# Editing a minibinder against a Streptomyces antibiotic biosynthesis monooxygenase

This site on a Streptomyces antibiotic biosynthesis monooxygenase posed a mixed chemical problem: nonpolar side chains on helices and strands lay among acidic and basic ones, so a binder had to cover the former while accommodating the charges. All structures and binding effects here were computed, not measured, and may be mistaken.

Target sequence: MTPNQDTTLSAVAFARARRGRAAELGDLLVRLAERSRTEEGCLECRVHRDLADPDLFVCYERWASEEAVARHLAQPHVKQFMDRRMEYLQRDLDVHRLGPAGPATEPEAPGAPARPAPPPARSQT

Starting binder: MTPEEIAERIEEIAEDLERRPGSTAPSRVMLRIAVRVLRRGLRAGEADSPEFRRQAEALIDRYERSR

Modelled complex:
Amino acid sequence: MTPNQDTTLSAVAFARARRGRAAELGDLLVRLAERSRTEEGCLECRVHRDLADPDLFVCYERWASEEAVARHLAQPHVKQFMDRRMEYLQRDLDVHRLGPAGPATEPEAPGAPARPAPPPARSQT
Amino acid sequence: MTPEEIAERIEEIAEDLERRPGSTAPSRVMLRIAVRVLRRGLRAGEADSPEFRRQAEALIDRYERSR
């Protein structure tokens, strides 16, 4: 399915680990993102670690449609994470939907080499 | 839950989310998206499908845990 820009959704989520739980939270978020990238309609799902604050992770997501998000929220792997998230989080996730701030001034095109295609999910379901 | 109970619960959740749009816990952002999709499914006659039921039950559970 070719994504339609009018139906795509972007979101960023801030996840702050409890003291001493950052490594575990990071592993959980990375595994969640890996599984999410195999879902129909997931266009991007990336986990970033703040370079100054080792307890802070920032997750960027892009979905082809609201329907893709609704299916995602219903997945068992999402439920498993959401059920236990407060064991690892200092406070609940801070989620923001994103849209363009206005007509784009010609942004610097990403002239960096294209990211490699993500590998297919191989072992975890 | 019966399809009728699910539909009623979806509408109740939608009303609650509309009452407090500016005070959302972060998880409520995602709940609003899911509720819109489920309401569209109800209007499209999809309430009996297994996928609709799975999504609806997941929404309801997540909403109850976020209260």
């Amino acid at each position: 399915m070719t994504p339609n820009q009018d139906t795509t959704l972007s979101a960023v989520a801030f996840a702050r680990a409890r003291r001493g739980r950052a490594a575990e939270l990071g592993d959980l978020l990375v595994r969640l993102a890996e599984r999410s990238r195999t879902e129909e309609g997931c266009l991007e799902c990336r986990v970033h670690r703040d370079l100054a604050d080792p307890d802070l992770f920032v997750c960027y997501e892009r979905w082809a449609s609201e329907e893709a998000v609704a299916r995602h929220l219903a997945q068992p792997h999402v439920k498993q994470f959401m059920d236990r998230r407060m064991e690892y989080l200092q406070r609940d996730l801070d989620v923001h939907r994103l849209g363009p701030a206005g007509p784009a001034t010609e942004p610097e095109a990403p002239g960096a080499p294209a990211r490699p295609a993500p590998p297919p999910a191989r072992s975890q379901t | 839950m019966t399809p009728e109970e699910i539909a009623e619960r979806i509408e109740e959740i939608a009303e609650d989310l509309e009452r407090r749009p500016g005070s959302t816990a972060p998880s409520r952002v995602m709940l609003r998206i899911a509720v819109r999709v489920l309401r569209r499914g109800l209007r499209a006659g999809e309430a009996d499908s297994p996928e609709f039921r799975r999504q609806a039950e997941a929404l309801i559970d997540r909403y109850e845990r976020s209260r």

The 67-residue minibinder met the target with its second and third helices. Each variant was made from the running best and compared with it.

## A34L

Binder Ala34, in helix 2, only grazed target Ala70 and Leu73. Leucine was predicted to strengthen binding and was kept. It packed against both residues, probably filling space that a methyl group left empty. The gain came despite binder Arg54 losing a hydrogen bond to the target's Ala74 backbone.

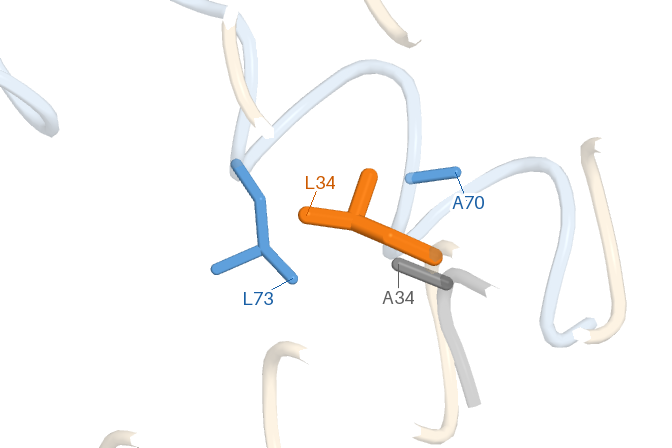
A34L beside target Ala70 and Leu73, with the old side chain gray, the new one orange and target residues blue. Each close-up shows one of several predicted models, with close polar atoms joined by dashes; the description keeps to bonds found in a majority of the models.

## E51Q+A58H+R65E

In binder helix 3, Glu51 rested on target Arg71, Ala58 on target Ala74, and Arg65 formed a salt bridge with target Asp83. The variant was predicted to weaken binding and was dropped. Gln51 hardly reached Arg71, while His58 added contact with target Leu73. Glu65 paired with target Lys79, which binder Asp61 no longer did, but also sat near Asp83, where repulsion may have contributed.

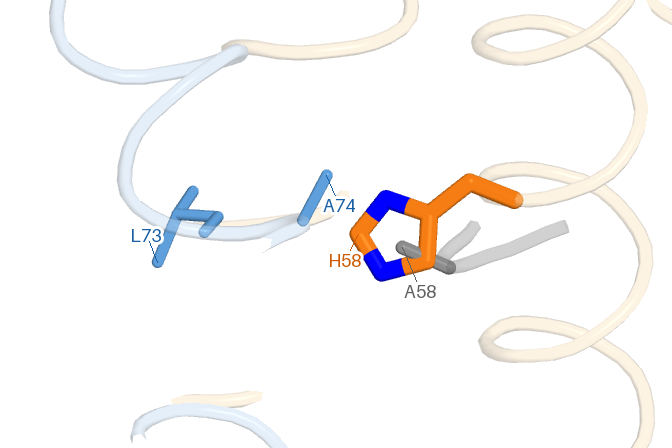
A58H with target Leu73 and Ala74.

## P26R+I33W

Binder Pro26 lay against target Asp92 and Leu93, and binder Ile33 against target Leu9, Glu66 and Val69. Predicted binding weakened sharply, and neither edit was kept. Arg26 made a backbone hydrogen bond with Leu93, while Trp33 left Glu66 and reached target Ala11 and Arg97. The indole may have been too bulky, although its effect was not isolated.

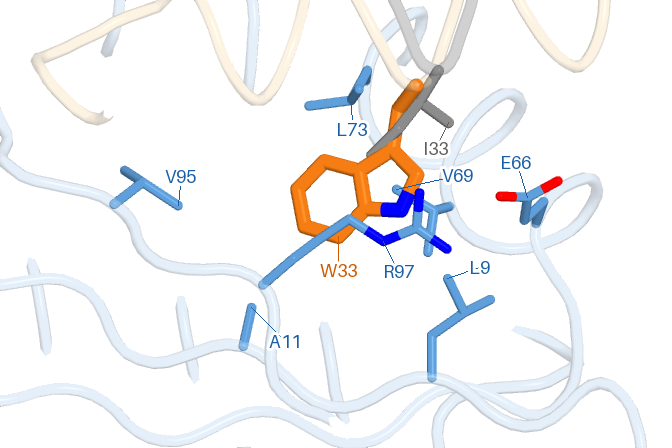
I33W among target Leu9, Ala11, Glu66, Val69 and Arg97.

## P26Q+M30F

Here binder Pro26 was replaced along with Met30, which touched target Leu73 and Met82. The pair was predicted to strengthen binding and became the running best. Gln26 only brushed target Leu93 and Val95, while Phe30 packed on Leu73 and Val95. A rigid ring spanning helix and strand plausibly suited that nonpolar surface, but either edit could have supplied the gain.

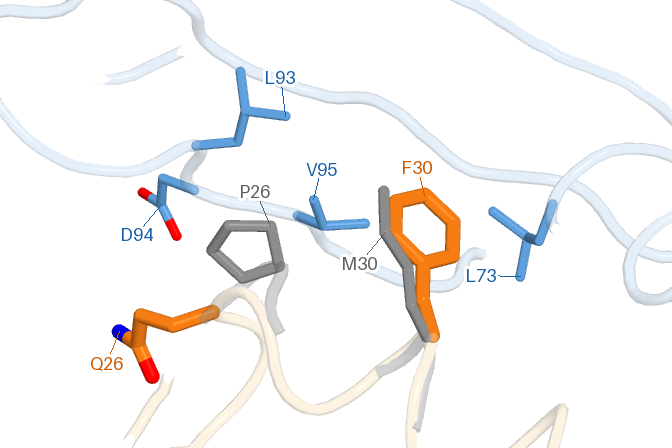
P26Q+M30F near target Leu73, Leu93, Asp94 and Val95, with the old binder laid onto the new pose.

## Q26M+R40Q+R65F

Binder Gln26 made little contact, whereas binder Arg40 bridged to target Glu66 and Glu67, and binder Arg65 to target Asp83. Weaker binding was predicted, so the running best stood. Met26 settled on target Val95 and Phe65 on target Arg85 and Met86, but Gln40 scarcely reached Glu67. The new packing apparently did not make up for the lost salt bridges.

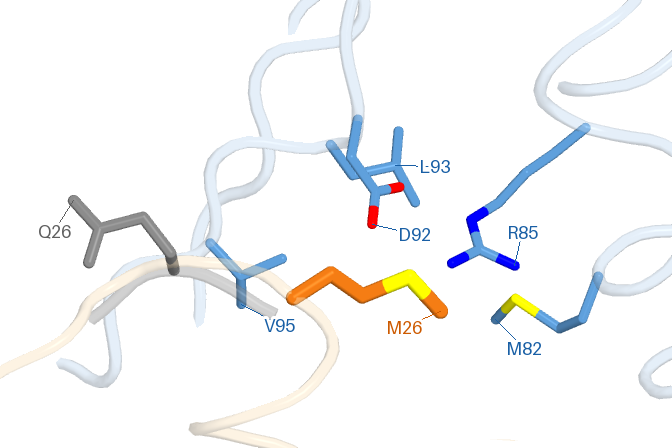
Q26M near target Leu93 and Val95, with the old binder laid onto the new pose.

## A25Y+I33H

Binder Ala25, in a loop, made a backbone hydrogen bond with target Val95 and touched target His96; binder Ile33 covered target Leu9, Glu66 and Val69. These edits were predicted to weaken binding greatly and were discarded. No reliable pose emerged, so new contacts could not be read. A polar imidazole may have been a poor match for leucine and valine.

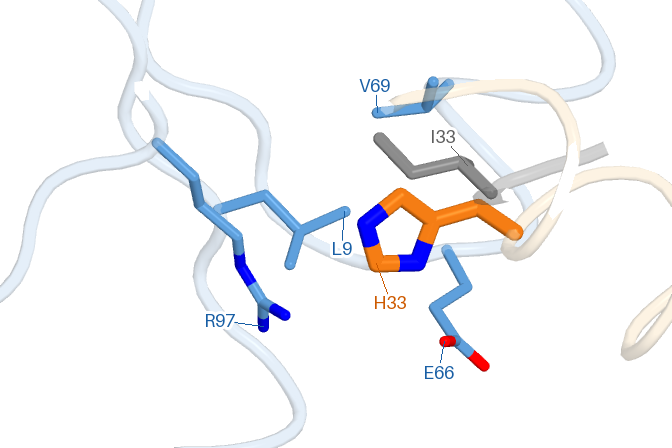
I33H with target Leu9, Glu66, Val69 and Arg97.

## F30R+E57Q+R62K

Binder Phe30 packed on target Leu73 and Val95, binder Arg62 on target Leu73 and Met82, and binder Glu57 had no consistent partner. The prediction was for much weaker binding, and the variant was set aside. Arg30 found a salt bridge with target Glu61 but lost Val95, Lys62 lost Met82, and Gln57 remained free. Putting charge into a nonpolar patch probably cost more than the ion pair returned.

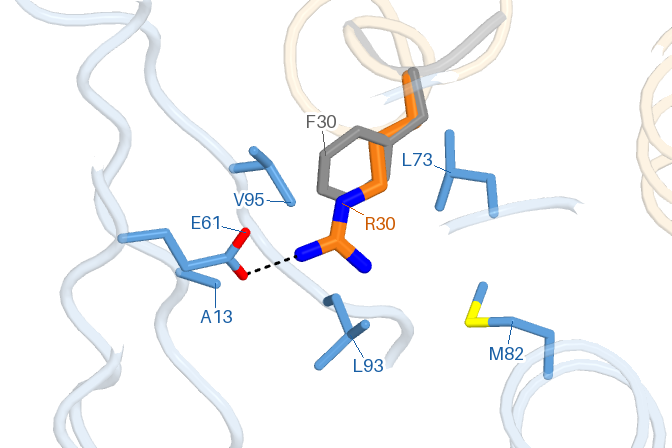
F30R among target Glu61, Leu73, Met82 and Val95.

## I33Q+L34I+R65A

Binder Ile33 and Leu34 together covered target Leu9, Glu66, Val69, Ala70 and Leu73, while binder Arg65 paired with target Asp83. Replacing all three was predicted to weaken binding severely, and none was retained. The complex could not be placed with confidence. Added polarity at 33, altered branching at 34 and the missing charge at 65 were all possible causes.

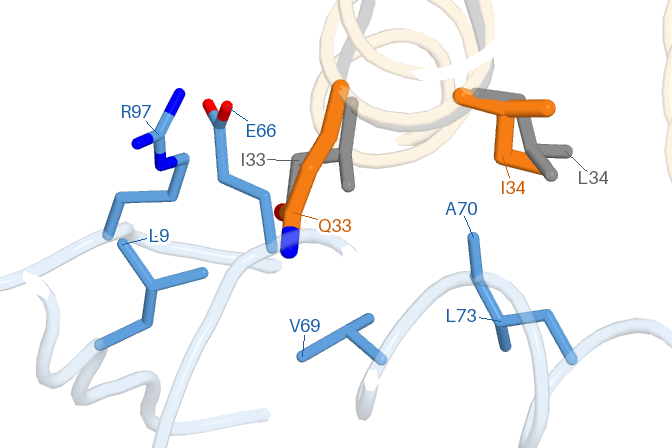
I33Q+L34I with target Leu9, Glu66, Val69, Ala70 and Leu73.

## A25L+R40H+R62Y

Binder Ala25 adjoined target Val95 and His96, binder Arg40 paired with target Glu66 and Glu67, and binder Arg62 lay on target Leu73 and Met82. Predicted binding was essentially unchanged, as was the running best. Leu25 touched target Asp94, and His40 had no stable contact. Tyr62 hydrogen-bonded to the Leu73 backbone and packed on Leu73, Met82 and target Lys79, perhaps offsetting the lost salt bridges.

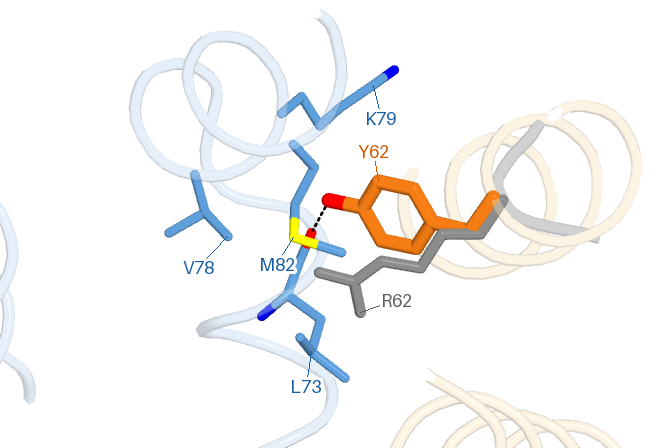
R62Y with target Leu73, Val78, Lys79 and Met82.

## S27L

Binder Ser27, early in helix 2, only skimmed target Asp92 and Leu93. Leucine alone was predicted to weaken binding drastically and was rejected. It packed on target Met82 and Leu93, while binder Arg65 lost its packing against target Asp83. These contacts did not explain so large a loss, though crowding was one possibility.

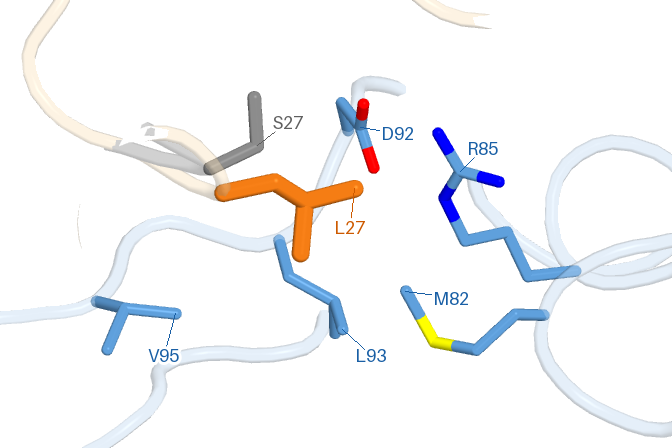
S27L near target Met82, Arg85, Asp92 and Leu93.

## E15A+A25N+R62Y

Binder Glu15, in helix 1, had no lasting target contact; binder Ala25 still met target Val95 and His96, and binder Arg62 target Leu73 and Met82. This combination was predicted to strengthen binding and was carried forward. Ala15 stayed off the interface, and Asn25 just reached target Asp92. Tyr62 repeated its hydrogen bond and broader packing, this time with binder Arg40 intact. That made tyrosine a plausible contributor, though it was never tested alone.

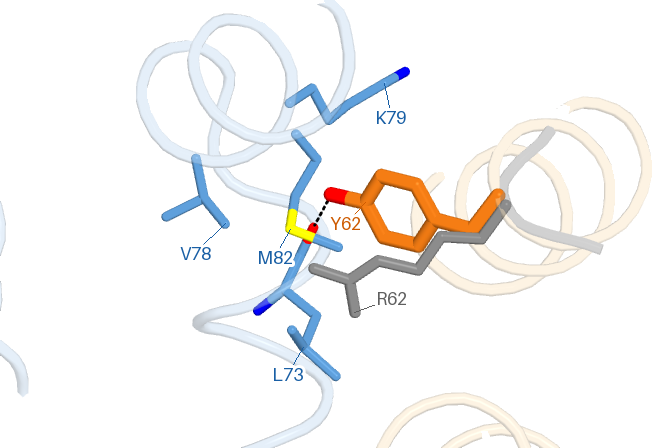
R62Y beside target Leu73, Val78, Lys79 and Met82.

## Q26D+F30L+L34F

Binder Gln26 now leaned on target Asp94, binder Phe30 on target Leu73 and Val95, and binder Leu34 on target Ala70 and Leu73. Little change in binding was predicted, and the edits were not adopted. Asp26 approached the like charge of target Asp92, Leu30 kept only Leu73, and Phe34 preserved both contacts. New hydrogen bonds, from binder Asn25 to the Val95 backbone and binder Ser27 to target Arg85, may have compensated.

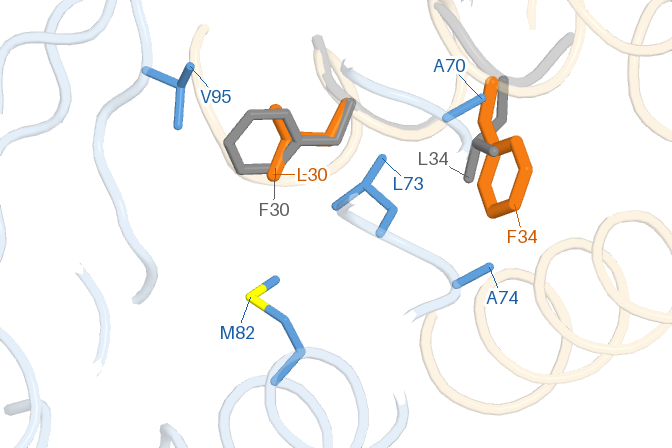
F30L+L34F with target Ala70, Leu73 and Val95.

## F30M+L34F+V37E

Binder Phe30 and Leu34 shared target Leu73, while binder Val37 sat against target Glu66, Glu67 and Ala70. The variant was predicted to weaken binding heavily and went no further. It gave no trustworthy pose. Since Met30 and Phe34 had each been tolerated in other designs, the likeliest cause was Glu37, a carboxylate placed beside two others.

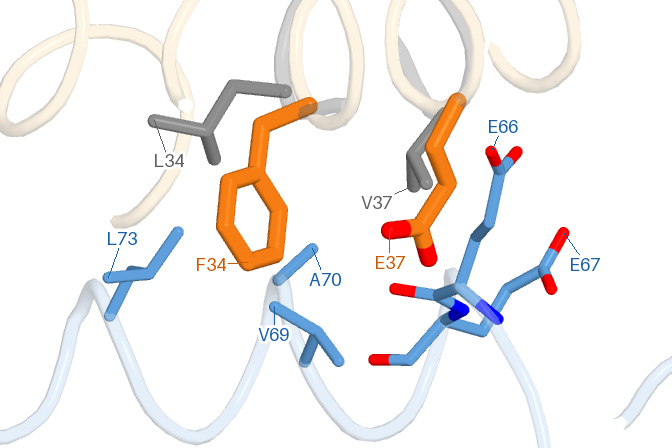
V37E+L34F near target Glu66, Glu67, Ala70 and Leu73, with the variant laid onto the earlier design's pose.

## I33L

Binder Ile33 packed on target Leu9, Glu66 and Val69. Leucine was predicted to leave binding about the same, so isoleucine stayed. Leu33 traded Leu9 for target Ala70, and binder Val29 gained contact with target Arg97. Similar size and hydrophobicity probably made the two interchangeable.

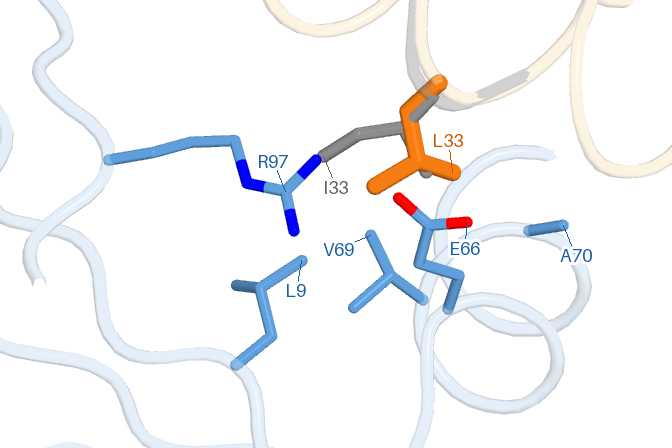
I33L among target Leu9, Glu66, Val69, Ala70 and Arg97.

## R54Q

Binder Arg54, in helix 3, had only marginal contact with target Ala74. The edit had no clear effect on predicted binding and was not kept. Gln54 was just as peripheral, suggesting that this charge mattered little.

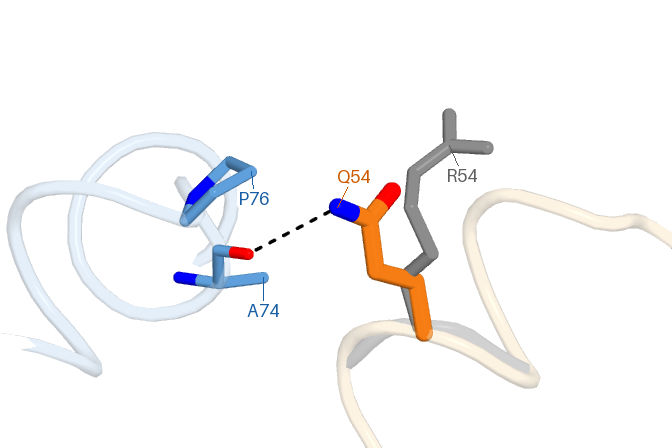
R54Q near target Ala74 and Pro76.

## R40Y+R65K

Binder Arg40 held salt bridges to target Glu66 and Glu67, and binder Arg65 both paired with and packed on target Asp83. The changes were predicted to weaken binding, leaving the running best in place. Tyr40 found no steady partner, while Lys65 kept the salt bridge without the packing. These losses probably outweighed a new contact between binder Gln26 and target Leu93.

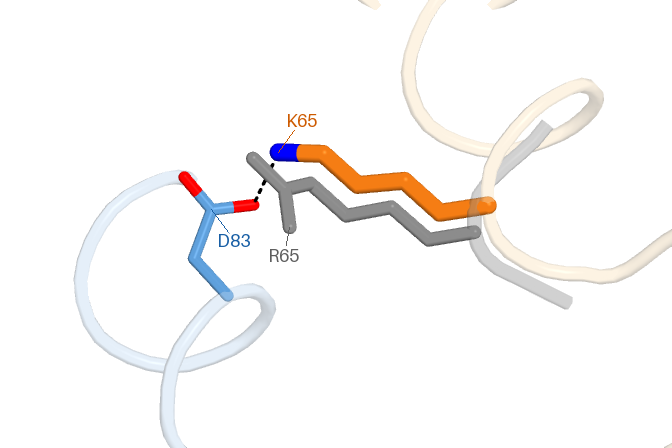
R65K with target Asp83.

## The overall best design

The best design carried E15A+A25N+P26Q+M30F+A34L+R62Y. It was predicted to bind far more strongly than the start, with a confidently modelled interface.

Final binder: MTPEEIAERIEEIAADLERRPGSTNQSRVFLRILVRVLRRGLRAGEADSPEFRRQAEALIDYYERSR

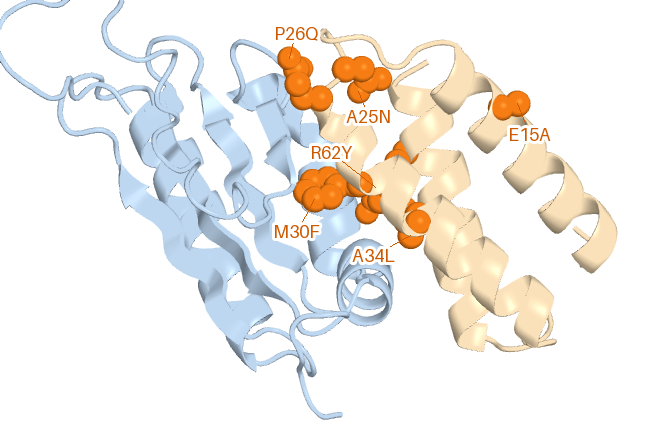
The whole final complex, with the target pale blue, the binder pale orange and side chains that differ from the start as orange spheres.

## What this target wants from a binder

The predictions favored a nonpolar face on binder helix 2: Val29 and Phe30 over target Val95, isoleucine or leucine at 33 against target Val69, and Leu34 and Val37 over target Ala70. Target Leu73 was shared by binder Phe30, Leu34 and Tyr62, whose side chain offered both a packing ring and a hydrogen-bonding hydroxyl. Only Leu34 showed its predicted benefit in isolation.

Around that face, the models favored complementary charges: binder Arg36 and Arg40 toward the target's Glu66 and Glu67 patch, binder Asp61 toward target Lys79, and binder Arg65 toward target Asp83. Every variant replacing Arg65 had weaker predicted binding, though all carried other edits.

The predictions argued most directly against replacing the binder's small Ser27 with leucine. On the less certain evidence of combined edits, they also disfavored positive charge at binder position 30, polar or very bulky side chains at 33, and an acid at 37.